# Mutating a nanobody against a Methanothrix TPR-repeat protein

The target is a TPR-repeat protein from Methanothrix: MAKEDTAGYWLNKGNESREMAINEMQNQTAREIFLQEAREAYDKAIEIDPQSASAWFKKGELQIDFLGNYEEALNAFNKSIQINPQFADAWYQKGKTLTGYGDFEEALESYNKSLEINPNSSDAWYWKAGVLAELNRHEEAIPAYDKAIELDPTQASYWLDRGGALNRLNRTEGANASFTRAVELCDEAIEQNPKSIMAWQGKGTAFYHLERLNESIQCFDKVIELAPMYYRSYYYKGKALQDLGREVEAEELFARSKELGGI

Starting nanobody, numbered sequentially along the chain: QVQLVESGGGLVQAGGSLRLSCAASRSGLKINVMGWYRQAPGKQRELVADITRNGKTLYADSVKGRFTIARDNAKNTAYLQMNSLKPEDTAVYYCNAIVEMFYPKELWGQGTQVTVSS

Every structure and binding outcome here comes from prediction, not measurement.

## Thr52→Lys

Predicted binding is weaker with Thr52→Lys, so the starting design remains the template. This CDR2 threonine rests against target Met229 and Leu260, whereas the variant cannot be placed reliably. A long, charged side chain probably suits that hydrophobic patch poorly.

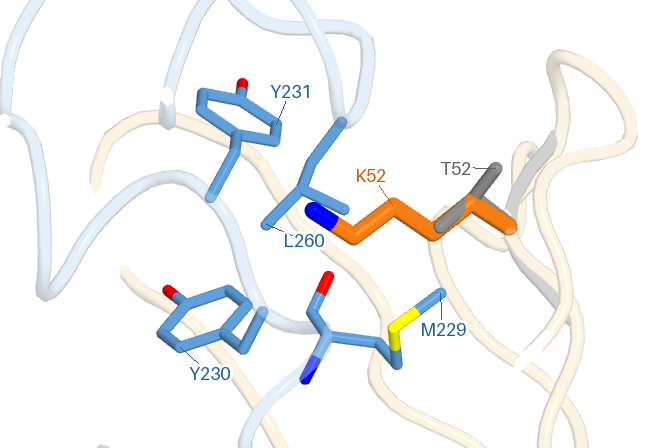
Thr52→Lys laid onto the earlier pose, with the old side chain gray, the new one orange, and target Met229, Tyr230, Tyr231 and Leu260 blue. Here and below, any dashes link polar atoms that lie close in one sampled model; a bond that most other predictions lack is treated as absent in the text.

## Pro104→Ser

Pro104→Ser in CDR3 ranks lower and is dropped. Proline lies against target Tyr230, and with serine the binding mode is uncertain. The mutation may cost both nonpolar contact and loop rigidity.

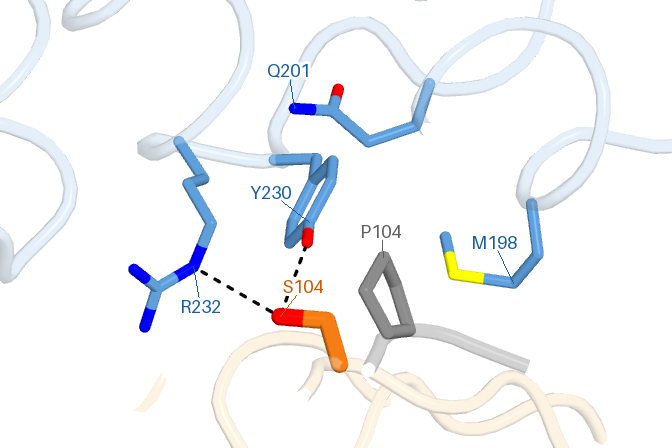
Pro104→Ser beside target Met198, Gln201, Tyr230 and Arg232.

## Gly28→Ile

Gly28→Ile leaves the ranking about level and is not kept. This CDR1 position trades a backbone hydrogen bond to target Tyr70 for contact with target Gly100, while binder Phe102 loses target Thr99. The changes may roughly cancel.

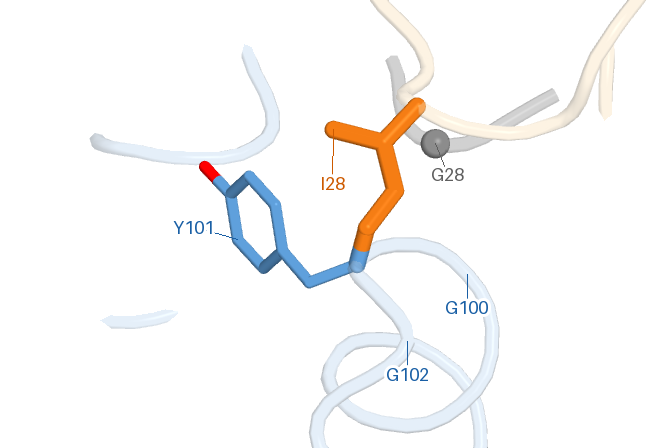
Gly28→Ile near target Gly100, Tyr101 and Gly102, with the old binder laid onto the new pose.

## Ile98→Val

Ile98→Val is computed to be unfavorable, so isoleucine stays. It sits in CDR3 against target Tyr230, and the valine variant has no dependable pose. Even one carbon less may leave the side chain short of the ring.

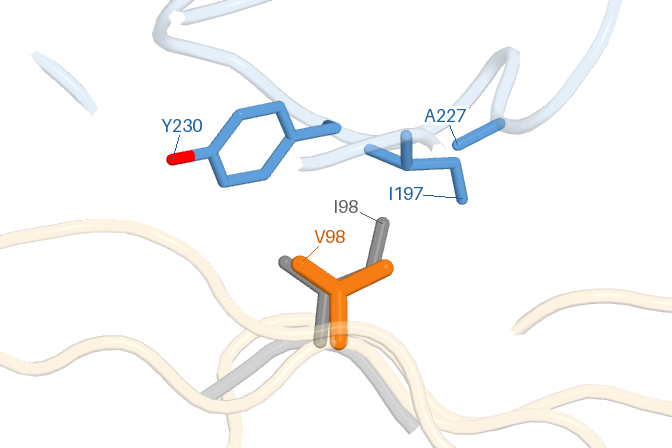
Ile98→Val with target Ile197, Ala227 and Tyr230.

## Ser27→Leu

The Ser27→Leu variant ranks higher and becomes the template. In CDR1, serine contacts target Gly68, while leucine only grazes target Ile64 and Asp65. Such light contact does not explain the gain.

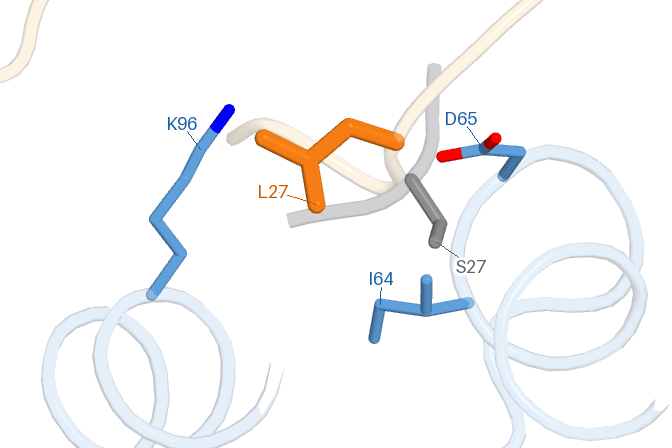
Ser27→Leu near target Ile64, Asp65 and Lys96, with the old binder laid onto the new pose.

## Glu100→Ile

By the model, Glu100→Ile is far less likely to bind, and it is discarded. The CDR3 glutamate forms a salt bridge with target Arg232 and a hydrogen bond to target Tyr230. Isoleucine can make neither, which plausibly explains why no convincing complex emerges.

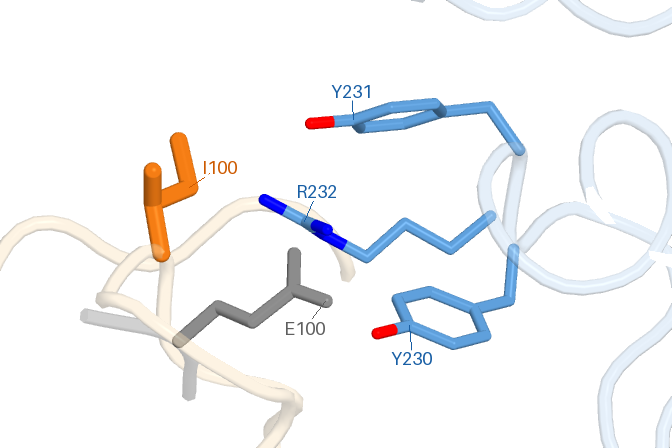
Glu100→Ile beside target Tyr230, Tyr231 and Arg232.

## Asn32→Leu

Asn32→Leu strengthens predicted binding and joins Leu27 in the template. Both side chains lie against target Tyr230 and Tyr231, but nonpolar leucine is probably the better partner for those rings. Outside CDR1, binder Gln1 and Ser25 also gain hydrogen bonds with target Asp65.

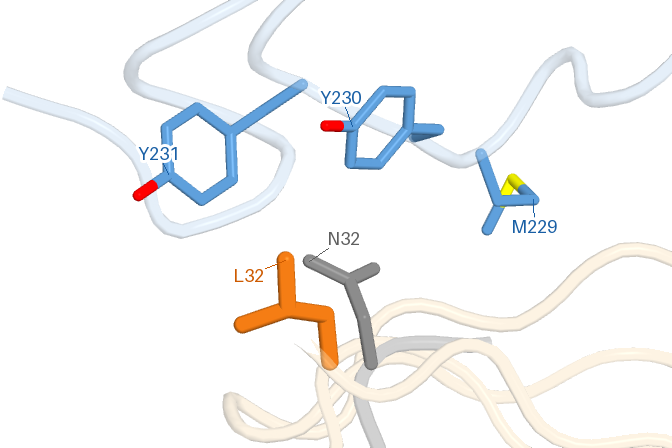
Asn32→Leu with target Met229, Tyr230 and Tyr231.

## Asp50→Val

With Asp50→Val the design ranks lower, and the template is unchanged. Either residue touches target Met229, so a more hydrophobic partner is not automatically favored there. Elsewhere in CDR2, Lys56 loses contact with target Leu260 but also escapes the like charge of target Arg256, leaving the cause unclear.

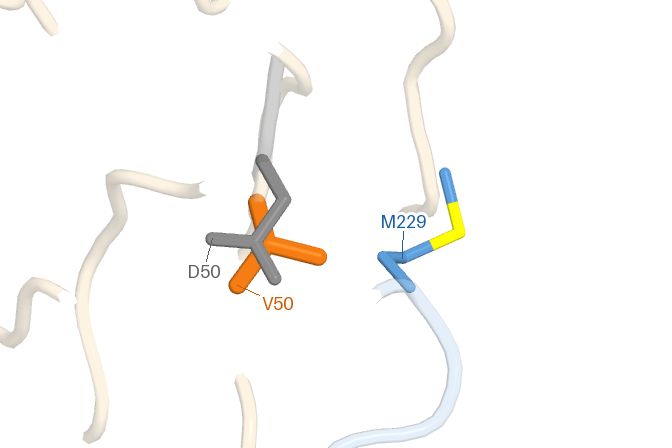
Asp50→Val next to target Met229.

## Gly28→Arg

Predicted binding is much weaker for Gly28→Arg, so glycine stays. In this template it just brushes target Gly100 and Tyr101, and the arginine variant finds no trustworthy placement. A long, charged group may be hard to accommodate so near the target's helices.

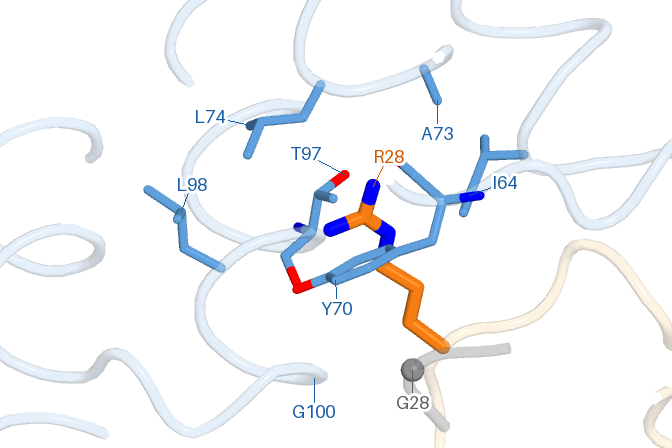
Gly28→Arg laid onto the earlier pose, among target residues including Ile64, Tyr70, Thr97 and Gly100.

## Arg26→Gly/Ile98→Asp

Arg26→Gly/Ile98→Asp is computed to be strongly unfavorable, and neither mutation is kept. Binder Arg26 contacts target Ile64, forms a salt bridge with Asp65 and hydrogen-bonds to Gln93, though it lies near the target's positive Lys96. Binder Ile98 meets target Tyr230.

The variant's pose is unresolved. Removing the arginine side chain or putting a charge against the tyrosine could each be costly, and their effects cannot be separated.

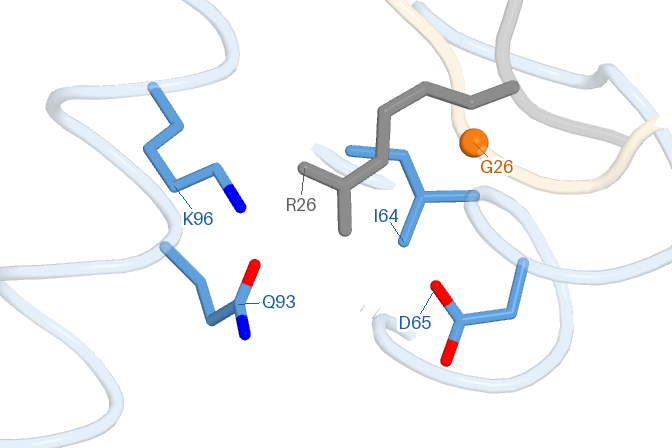
Arg26→Gly with target Ile64, Asp65, Gln93 and Lys96.

## Leu29→Phe

The model finds Leu29→Phe more likely to bind, and it is carried forward. Leucine has no consistent contact with the target, whereas phenylalanine reaches target Gly100 and Trp127. The new aromatic packing from CDR1 seems to outweigh binder Lys56 losing target Met229 and Leu260, and that lysine's departure from target Arg256 may also help.

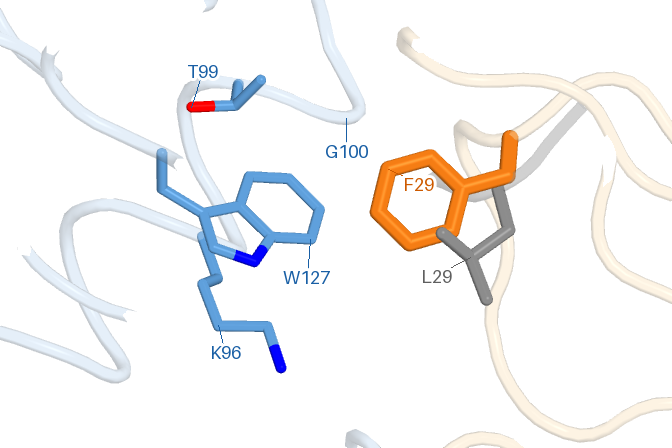
Leu29→Phe beside target Lys96, Thr99, Gly100 and Trp127.

## Leu32→Ile

Predicted binding is essentially unchanged by Leu32→Ile, so the template keeps leucine. Both isomers contact target Tyr230 and Tyr231, although binder Phe102 loses target Thr99. The tyrosines appear to accept either branching pattern.

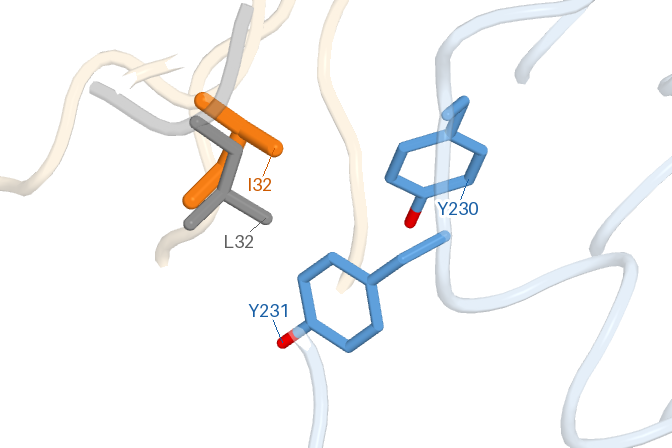
Leu32→Ile against target Tyr230 and Tyr231.

## Glu106→Gln

Glu106→Gln ranks about the same as the template and is not adopted. Either CDR3 side chain rests on target Ile197, suggesting that the charge matters little. In the framework, Gln110 gains a hydrogen bond to the backbone of target Ile22 and Ser7 loses its bond to target Gln28. Binder Phe102 also parts from target Thr99.

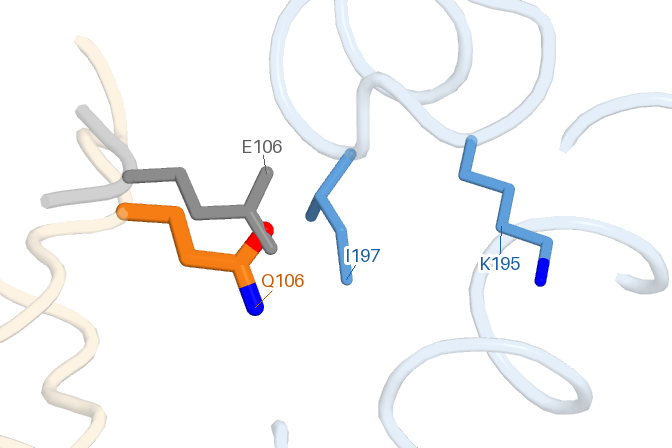
Glu106→Gln near target Lys195 and Ile197.

## Leu27→Phe/Lys56→Val

Leu27→Phe/Lys56→Val gives much stronger predicted binding, and both mutations enter the template. Leu27 only skims target Tyr101, while Phe27 lightly touches target Ile64, Thr97, Gly100 and Tyr101. Lys56 lies against target Glu259, whereas Val56 settles on the target's hydrophobic Met229 and Leu260.

The framework contacts shift too. Binder Val5 gains target Leu67, and Ser25 exchanges target Asp65 and Phe66 for Gln63 and Ile64, while Ser7 loses its hydrogen bond to target Gln28. Better nonpolar matching is a plausible cause, but neither mutation is tested alone.

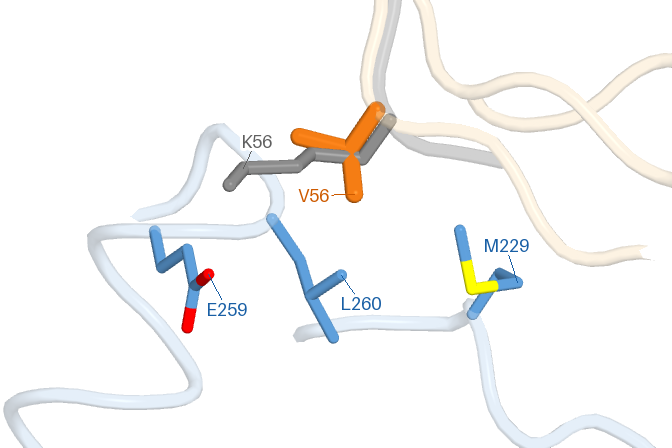
Lys56→Val with target Met229, Glu259 and Leu260.

## Thr52→Ile

Thr52→Ile ranks far lower and is set aside. Isoleucine keeps threonine's contacts with target Met229 and Leu260, so the local contacts do not explain the drop. Farther away, binder Gln1 and Gln3 lose hydrogen bonds with target Asp65, and Val5 moves from target Leu67 to Arg31. Binder Ser21 and Ser25 gain target Gln28 and Phe66, respectively. Together with the lysine result, this suggests that a larger residue at position 52 disturbs how the nanobody sits.

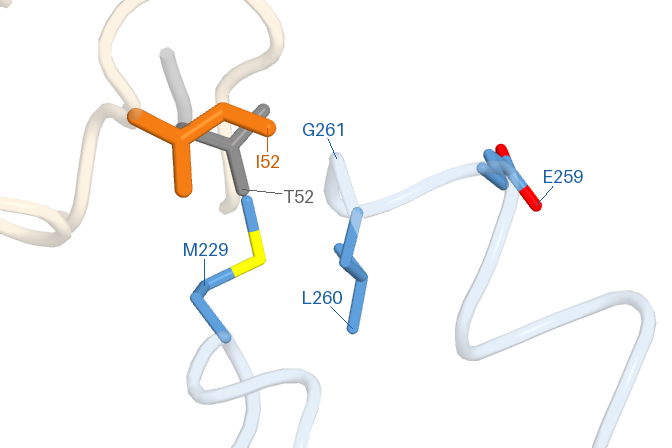
Thr52→Ile beside target Met229, Glu259, Leu260 and Gly261.

## Gly28→Ala

Gly28→Ala sharply weakens predicted binding, so the template stands. Glycine's backbone hydrogen bond to target Tyr101 gives way to a glancing contact with target Gly100. Binder Gln3, Val5 and Ser25 lose interactions with target Asp65, Leu67 and Gln63, respectively. New contacts from binder Glu100 to target Tyr230 and binder Tyr103 to target Ser157 apparently do not compensate.

Since isoleucine is tolerated here in the starting design, the need for glycine probably depends on how the mutated CDR1 now sits.

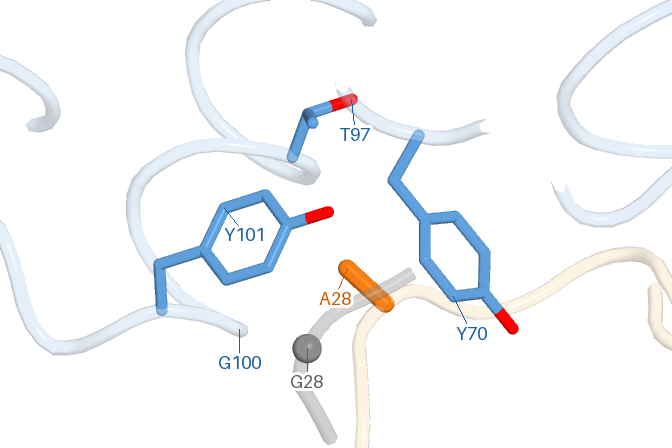
Gly28→Ala among target Tyr70, Thr97, Gly100 and Tyr101.

## The final design and what the target favors

The best design combines Ser27→Phe/Leu29→Phe/Asn32→Leu/Lys56→Val and ranks far higher than the start, with a confidently predicted interface.

Final sequence: QVQLVESGGGLVQAGGSLRLSCAASRFGFKILVMGWYRQAPGKQRELVADITRNGVTLYADSVKGRFTIARDNAKNTAYLQMNSLKPEDTAVYYCNAIVEMFYPKELWGQGTQVTVSS

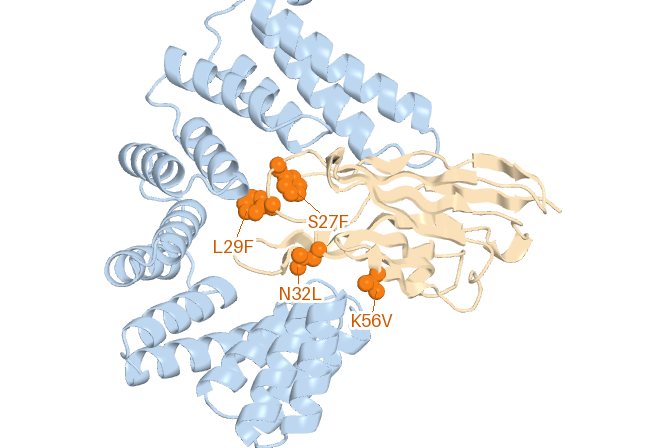
The whole final complex, with the target pale blue, the binder pale orange and side chains that differ from the start as orange spheres.

The predictions favor nonpolar side chains of fitting size around target Met229, Tyr230, Tyr231 and Leu260. On the binder, that means leucine or isoleucine at 32, Ile98 and Pro104, plus Val56, which is supported only in combination with Phe27. They also favor an aromatic Phe29 joining binder Met101 and Phe102 at target Trp127, and an acidic Glu100 opposite target Arg232. The charge at binder position 106 appears dispensable.

They do not favor hydrophobicity everywhere: binder Asp50, Thr52 and Glu100 all outrank their nonpolar replacements. By the model, the other changes to avoid are enlarging Thr52, trimming Ile98, swapping Pro104 for serine, and adding a side chain at Gly28 once its backbone bonds to target Tyr101.